# Tuning a minibinder along a thioesterase strand

The starting design was an 85-residue minibinder that sat with its first strand paired against a strand of the target, a thioesterase from Chloroflexota.

Target sequence: MGEGKRVVETEVRVRYAETDAQGVVYYANYFVWFEVARMSYLRAIGYDYATLERDGLGFVIAEASCRYQAPAHFDEELVVRTSVGEIRNRSFAFEYEVYNKGSGQLLATGSTVQVFIDEGGKPREIPPKLRAILEGPAL

Starting binder: GRLAALPALRFIPGLTVRLRVARSPDDLRPERAVVEVRSPDGRISRGFAPIALPVFDSFARRRGLDLADYDASLDEELRVVLDRR

The predicted pose of the binder on its target:
């Protein structure tokens, strides 16, 4: 995490349906929380779905990963901290940290790799406006 | 060996799960990913997971793309490549 890097925080509350019989969150739901956080990040920088659609753009996820460090439980409030990782020509990574909001405990870390596509479904370079925002310092 | 579907996973501190689109054209279906699970003791298991395509391609579906018309792949920069069939 470099000095001046933008971080967007997304709050989620653990739902009963996200837990298994042992009362802890099932691993796959962290990837859903990453999706929520990814969308919140894009909204916060003003480059949401409406902007992508207006520009004739979309993206697909090529890779997602999560390292689980401590369990989460039903009805806990969590914070997902999202920041930009490596930026390439046609793709970039988001990095995630999941904290228990009350205790401050780090529960998990993860990443996703987004690949940009045009209206025909072909990979294309990151839109110049978005790249500038992703590469720039925190405001 | 051959990749196989992984069983349901339990929480284990230090576990890592990585999901990625397969690199082989023969393995690329929008509804699949290669799954690698690394245990805290260093053991590695690999297989396929029936991941919801929306996790990997939610925006493309909302724009009306029919991904069944494309073979997805990763290029040398590990980005998804969609080829019309």
């Amino acid at each position: 995490m470099g000095e001046g890097k933008r971080v967007v925080e997304t709050e989620v509350r653990v739902r009963y349906a996200e837990t298994d019989a042992q009362g802890v969150v099932y691993y796959a739901n962290y990837f859903v929380w990453f999706e929520v956080a990814r969308m919140s990040y894009l909204r916060a920088i003003g480059y949401d779905y409406a902007t992508l659609e207006r520009d004739g753009l979309g993206f697909v996820i090529a890779e997602a990963s999560c390292r689980y460090q401590a369990p989460a439980h039903f009805d806990e409030e969590l914070v997902v901290r999202t920041s930009v990782g490596e930026i390439r020509n046609r793709s970039f990574a988001f990095e995630y940290e999941v904290y228990n909001k009350g205790s401050g405990q780090l529960l998990a870390t993860g990443s996703t790799v987004q690949v940009f596509i045009d209206e025909g479904g072909k990979p294309r370079e990151i839109p110049p406006k978005l790249r500038a925002i992703l590469e720039g310092p925190a405001l | 060996g051959r990749l196989a579907a992984l069983p349901a996973l339990r929480f284990i501190p230090g576990l890592t799960v990585r999901l990625r689109v397969a690199r082989s054209p023969d393995d690329l279906r929008p509804e699949r990913a290669v799954v690698e699970v690394r245990s805290p003791d260093g053991r590695i298991s690999r297989g396929f997971a029936p991941i919801a395509l929306p996790v990997f391609d939610s925006f493309a579906r909302r724009r009306g793309l029919d991904l069944a018309d494309y073979d997805a792949s990763l290029d040398e920069e590990l980005r998804v490549v969609l080829d019309r069939r």

Binder residues G14, L15, V17, L19 and V21 made backbone hydrogen bonds along the target stretch from A62 to Y68. In the preceding binder loop, L9 rested on target Y27 and F11 on target Y68 through P71, while the binder's first helix reached target Y49, E53, L57 and G58. All structures and effects described here are computational predictions, untested in the lab.

Each step changed the best binder so far, called the reference, and was compared with it.

## The paired strand and its flanking contacts

Step 1, L82I, left predicted affinity about the same. The leucine had rested against target G121, whereas the isoleucine only grazed target E63 in a shifted pose. Binder P54 and V55 picked up target V32 and F31, respectively, with no net benefit.

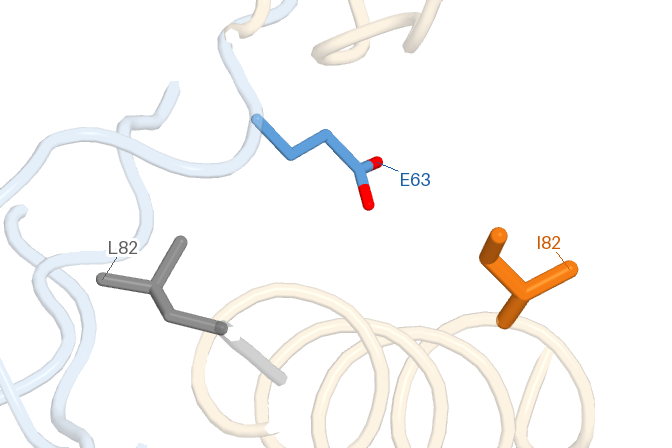
L82I beside target E63, with the old binder laid onto the new pose, the old side chain gray, the new one orange and the target blue. Each close-up shows one of several predicted models, with close polar atoms joined by dashes; the description keeps to bonds found in a majority of the models.

With D57E in step 2, the design ranked worse. The aspartate had only brushed target F59, yet with a side chain one carbon longer the binder could not be placed reliably. So faint a contact does not explain the loss.

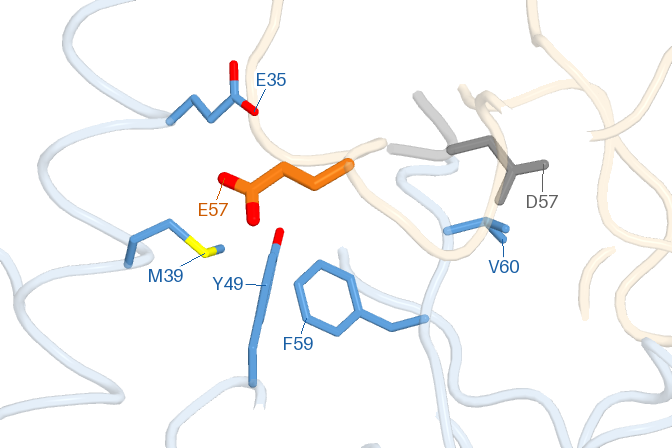
D57E laid onto the earlier pose, with target E35, M39, Y49, F59 and V60.

Step 3 tried R20F, and computed binding held level. Both side chains lay against target E63, suggesting that a positive charge was not essential here. The pose shifted, bringing the binder's early loop onto target Y26, Y27 and A28, while binder R18 lost its packing against target E63.

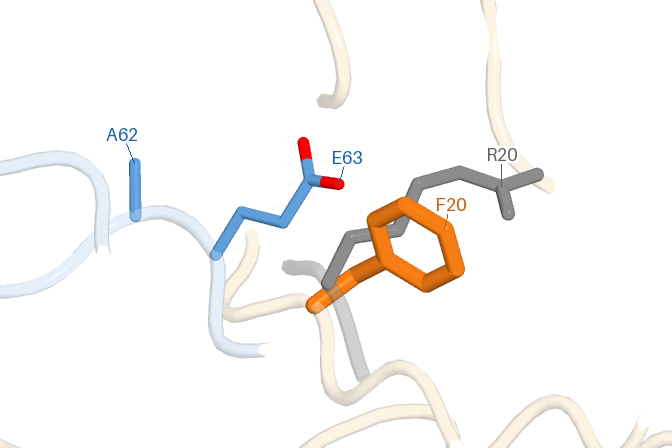
R20F with target A62 and E63.

R18K/D57H/R79Q, step 4, ranked about the same. Lysine preserved the salt bridge to target E63 and the contact with target S65. Neither H57 nor Q79 of the binder kept a steady contact, so a like-charge pairing with target R90 disappeared along with the packing there.

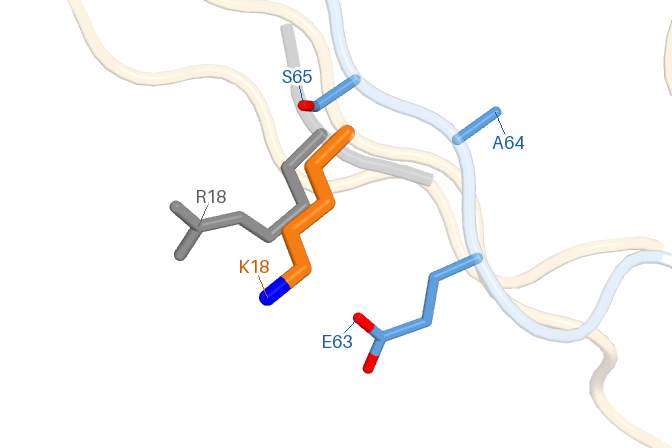
R18K with target E63, A64 and S65.

In step 5, A60E made no real difference to predicted affinity. The glutamate reached target V60, where alanine had made no lasting contact. The shifted pose also added contacts with target Y27, F31 and L57, a reminder that more contact need not mean a better rank.

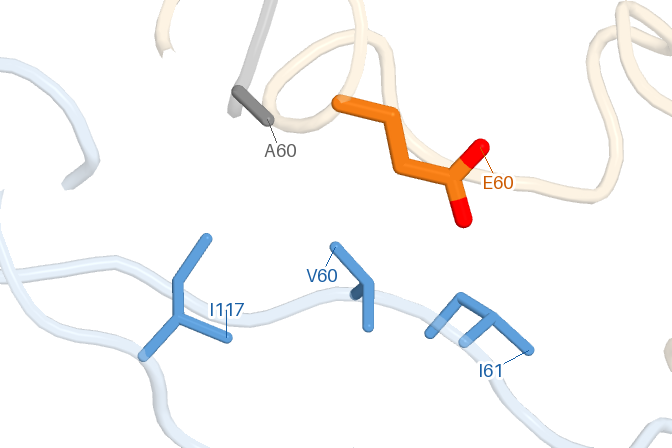
A60E with target V60, I61 and I117.

R63M was computed to be unfavorable in step 6. The arginine had hydrogen-bonded to the backbone of target E53, and the variant had no dependable pose. A methionine side chain cannot donate that bond, which may have loosened the helix's hold.

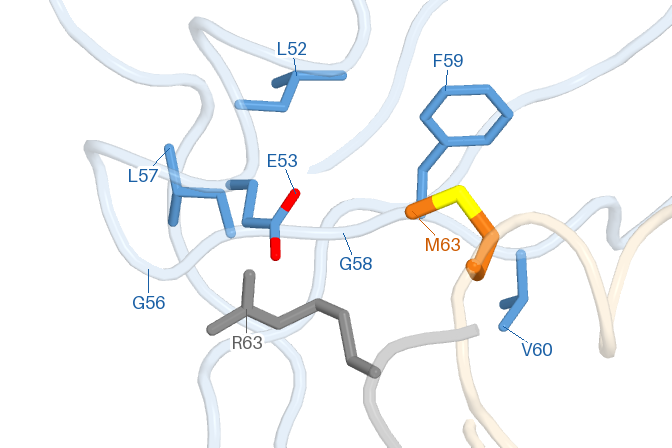
R63M laid onto the earlier pose, with target L52, E53 and G56 through V60.

Step 7 combined T16E/D27N/E77Q, and computed binding stayed about level. Binder E16 formed a salt bridge with target R67, which threonine had only skimmed, while binder N27 and Q77 made no steady contact in the shifted pose. The starting design remained the reference.

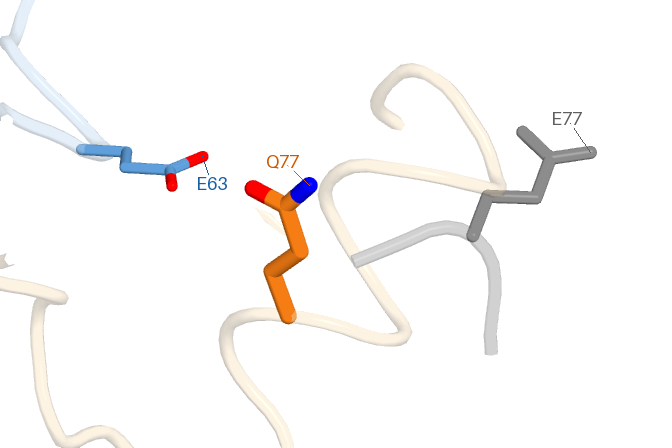
E77Q with target E63, the old binder laid onto the new pose.

## The loop and strand around target Y27 and Y68

Step 8 made L9I, and the modelled interface improved. Isoleucine kept the packing on target Y27 and added a hydrogen bond from its backbone to target Y26. The pose shifted, with binder R63 engaging target L57 and binder E77 meeting target P123. Branching close to the backbone may have steered the loop into a more suitable shape. This variant became the reference.

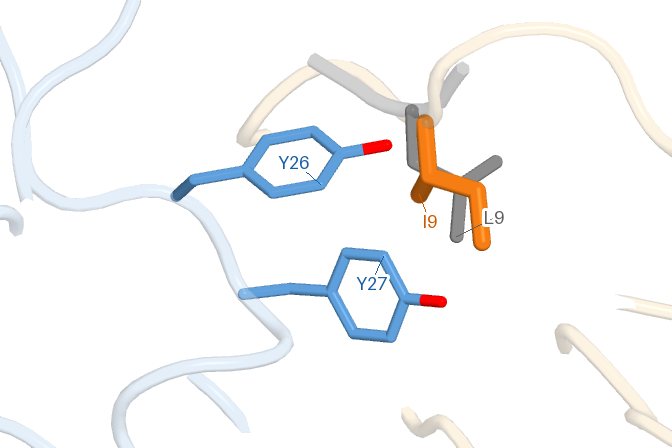
L9I with target Y26 and Y27.

Predicted affinity decreased sharply in step 9 with P13A/G14D/P25A. Binder G14 had been backbone-paired with target Y68, with binder P13 just touching nearby and P25 making no steady contact. No reliable pose emerged. Replacing prolines and a glycine could have altered backbone preferences, but no single change can be blamed.

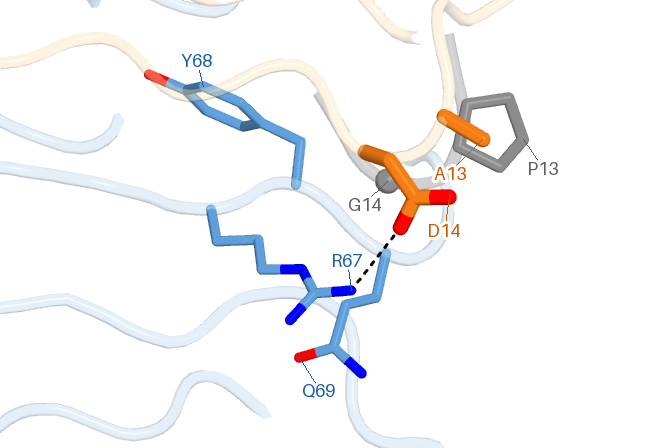
G14D and P13A with target R67, Y68 and Q69.

Step 10, A8S/L19S/I51R, ranked far worse, and its placement was uncertain. Binder L19 had covered target F31 while pairing with target A64; binder A8 and I51 had only grazed target Y26 and Y27. Putting a small polar serine against an aromatic ring is a plausible cost, though it was not tested alone.

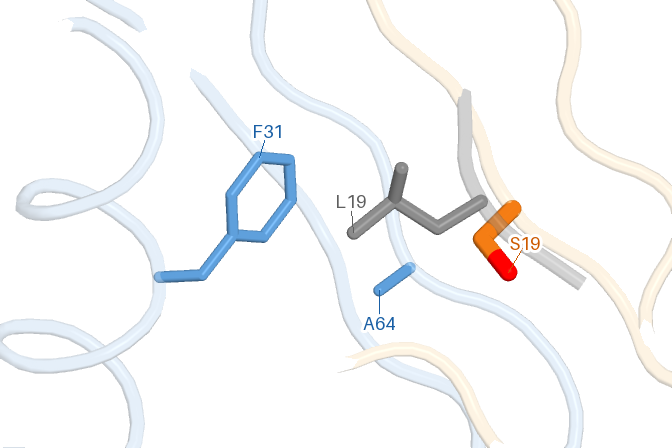
L19S with target F31 and A64.

With L15E/L65E/Y70F in step 11, computed binding went down steeply. Binder L15 had both paired with and leaned on target Y68, whereas binder L65 and Y70 lay loosely near target G120 and G121. The variant found no convincing pose, perhaps because charges had replaced leucines that supported the interface or the fold.

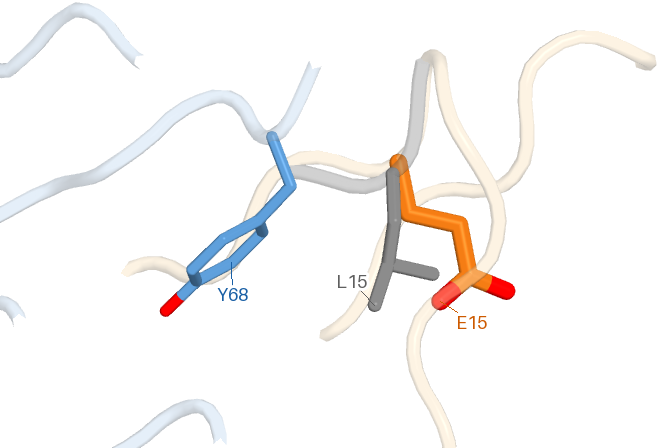
L15E with target Y68.

Step 12 introduced I9R/R10G/G14D, and the modelled interface deteriorated. Binder R9 lost the isoleucine's hold on target Y26 and Y27, and binder L15 no longer packed against target Y68. These losses, with a broken salt bridge to target R90, may have outweighed the gains: backbone hydrogen bonds from binder G10 to target D20 and Q22, and a salt bridge from binder D14 to target R67.

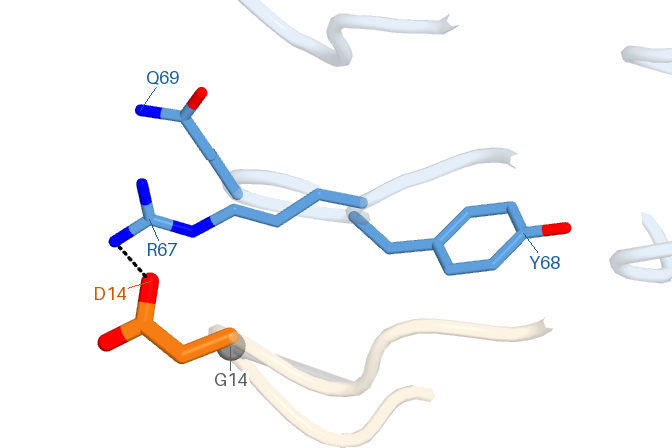
G14D with target R67, Y68 and Q69.

V17Y/R62H/L65H was computed to be strongly unfavorable in step 13, with no trustworthy pose. Binder V17 had nestled among target Y27, F31 and Y68, where tyrosine was probably too bulky. However, binder R62 had also supplied a salt bridge to target E53 and packing on target Y49, so the cause may have been shared.

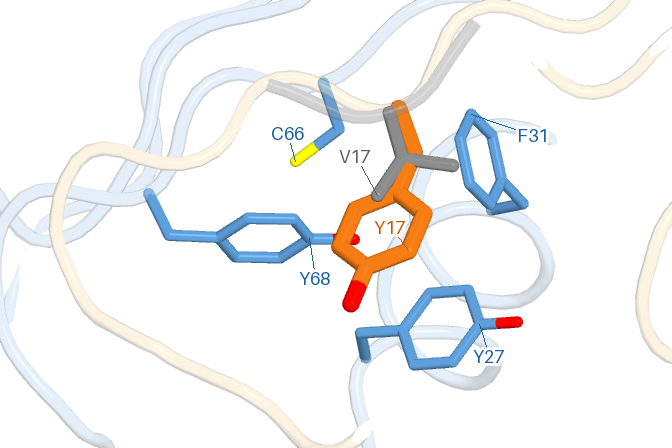
V17Y with target Y27, F31, C66 and Y68.

In step 14, F11T/L82W/R84W decreased predicted affinity. Binder F11 had spanned target Y68, A70 and P71; in a shifted pose, the smaller threonine touched target Y27 and Y68 instead. Binder W82 still met target E63, but W84 lost the arginine's contacts with target R88. Either loss could have mattered.

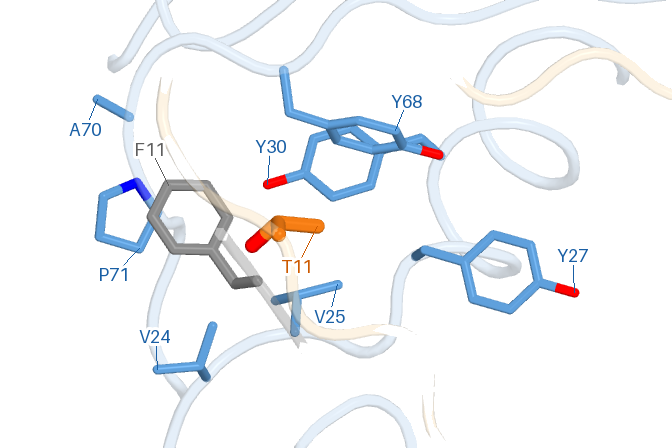
F11T with target V24, V25, Y27, Y30, Y68, A70 and P71.

Step 15 tried R10T/F11Y/L65I, and the modelled interface deteriorated badly. Binder R10 had rested on target Q22, next to the patch held by binder F11, and the variant could not be positioned with confidence. Tyrosine's hydroxyl may have fitted that patch poorly, although the accompanying changes leave this unproven.

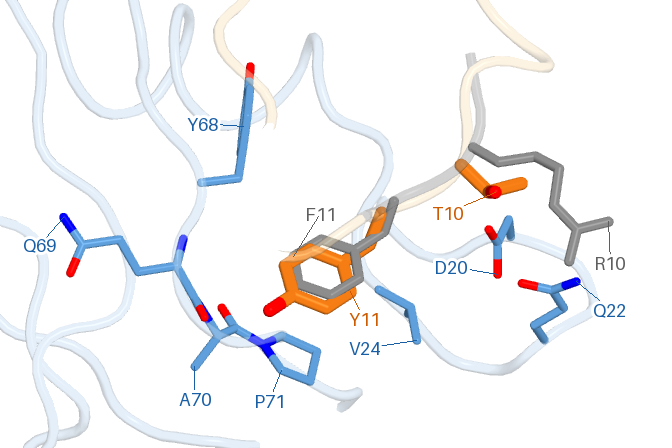
F11Y and R10T with target D20, Q22, V24 and Y68 through P71.

## The ends of the strand and the neighboring helix

R23Y, in step 16, ranked worse. Unlike the arginine, which had no steady partner, tyrosine lay on target V60 and hydrogen-bonded to the backbone of target I61. But the pose shifted, and binder F59 and R63 let go of target L52 and L57. The local gain apparently came at the helix's expense.

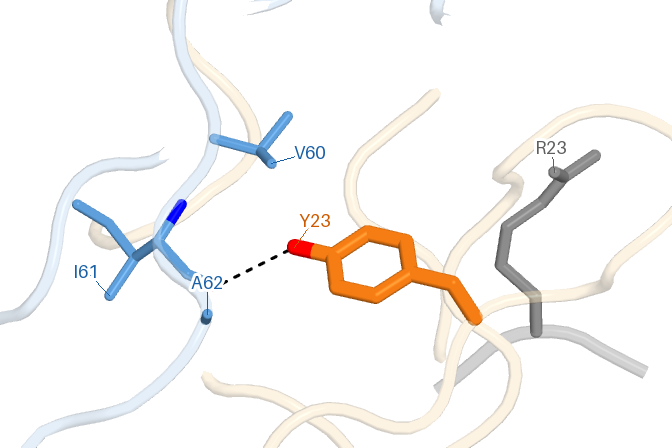
R23Y with target V60, I61 and A62, the old binder laid onto the new pose.

Step 17 combined A8P/G14D/P54R, and predicted affinity increased greatly. The binder adopted a different pose. Its D14 kept the backbone pairing with target Y68 and added a salt bridge to target R67. Binder R54 settled against target Y26, whereas proline had merely brushed target E35, and binder position 8 moved its light touch from target Y26 to target D20 and Q22.

Adding a proline to the loop may have stiffened it, while removing one may have eased the helix. G14D cannot take the credit alone, since it also appeared in steps 9 and 12, in the latter with the same salt bridge. All three changes were carried into the new reference.

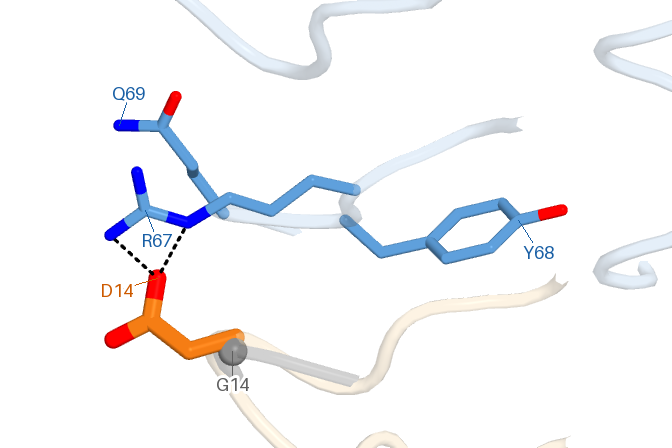
G14D with target R67, Y68 and Q69.

With T16M in step 18, computed binding was essentially unchanged. Threonine had packed against target R67, while methionine only skimmed target C66 and R67. Binder R18 gained packing on target E63 and binder L6 lost it on target Y26. The change was not kept.

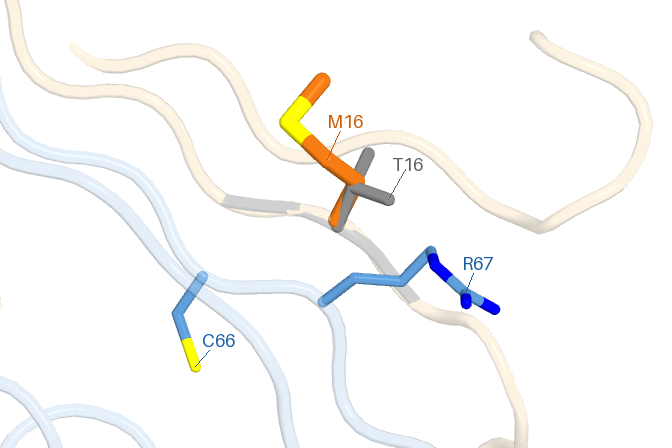
T16M with target C66 and R67.

## The interface as a whole

The best design came from step 17 and carried A8P/L9I/G14D/P54R. It ranked far better than the start, with a confidently predicted interface.

Final binder: GRLAALPPIRFIPDLTVRLRVARSPDDLRPERAVVEVRSPDGRISRGFAPIALRVFDSFARRRGLDLADYDASLDEELRVVLDRR

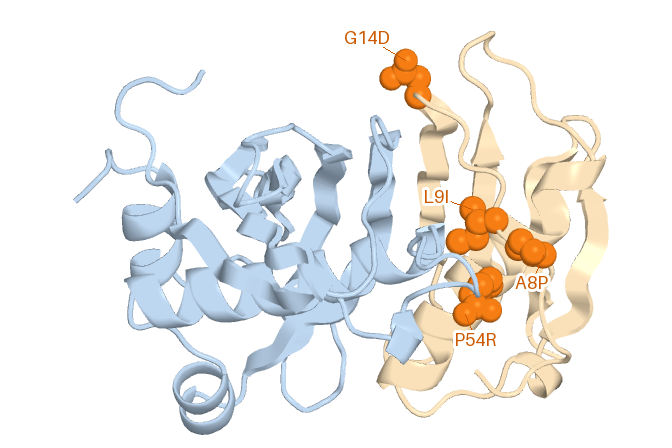
The final complex, with the target pale blue, the binder pale orange and the side chains that differ from the start as orange spheres.

The predictions favored a binder strand, positions 14 to 21, paired by its backbone with target A62 to Y68. Along it, they favored a compact hydrophobic residue at 17 against target F31 and Y68, leucines at 15 and 19, and, in a suitable setting, aspartate at 14 facing target R67. Binder positions 16, 18 and 20 tolerated the substitutions tried.

In the binder loop, the preferred arrangement had proline at 8, isoleucine at 9 against target V24, Y26 and Y27, and phenylalanine at 11 across target Y68 to P71. Only the isoleucine's benefit was isolated. The binder helix completed the surface, with R54 on target Y26, hydrophobic I51, V55 and F59 on target Y27, F31 and I61, and R62 in a salt bridge with target E35.

The predictions argued against methionine at binder position 63, glutamate at 57 and tyrosine at 23. Less certainly, because these came in combinations, they also discouraged charge at 9 or 15, replacing the phenylalanine at 11, bulk at 17 and a small polar residue at 19.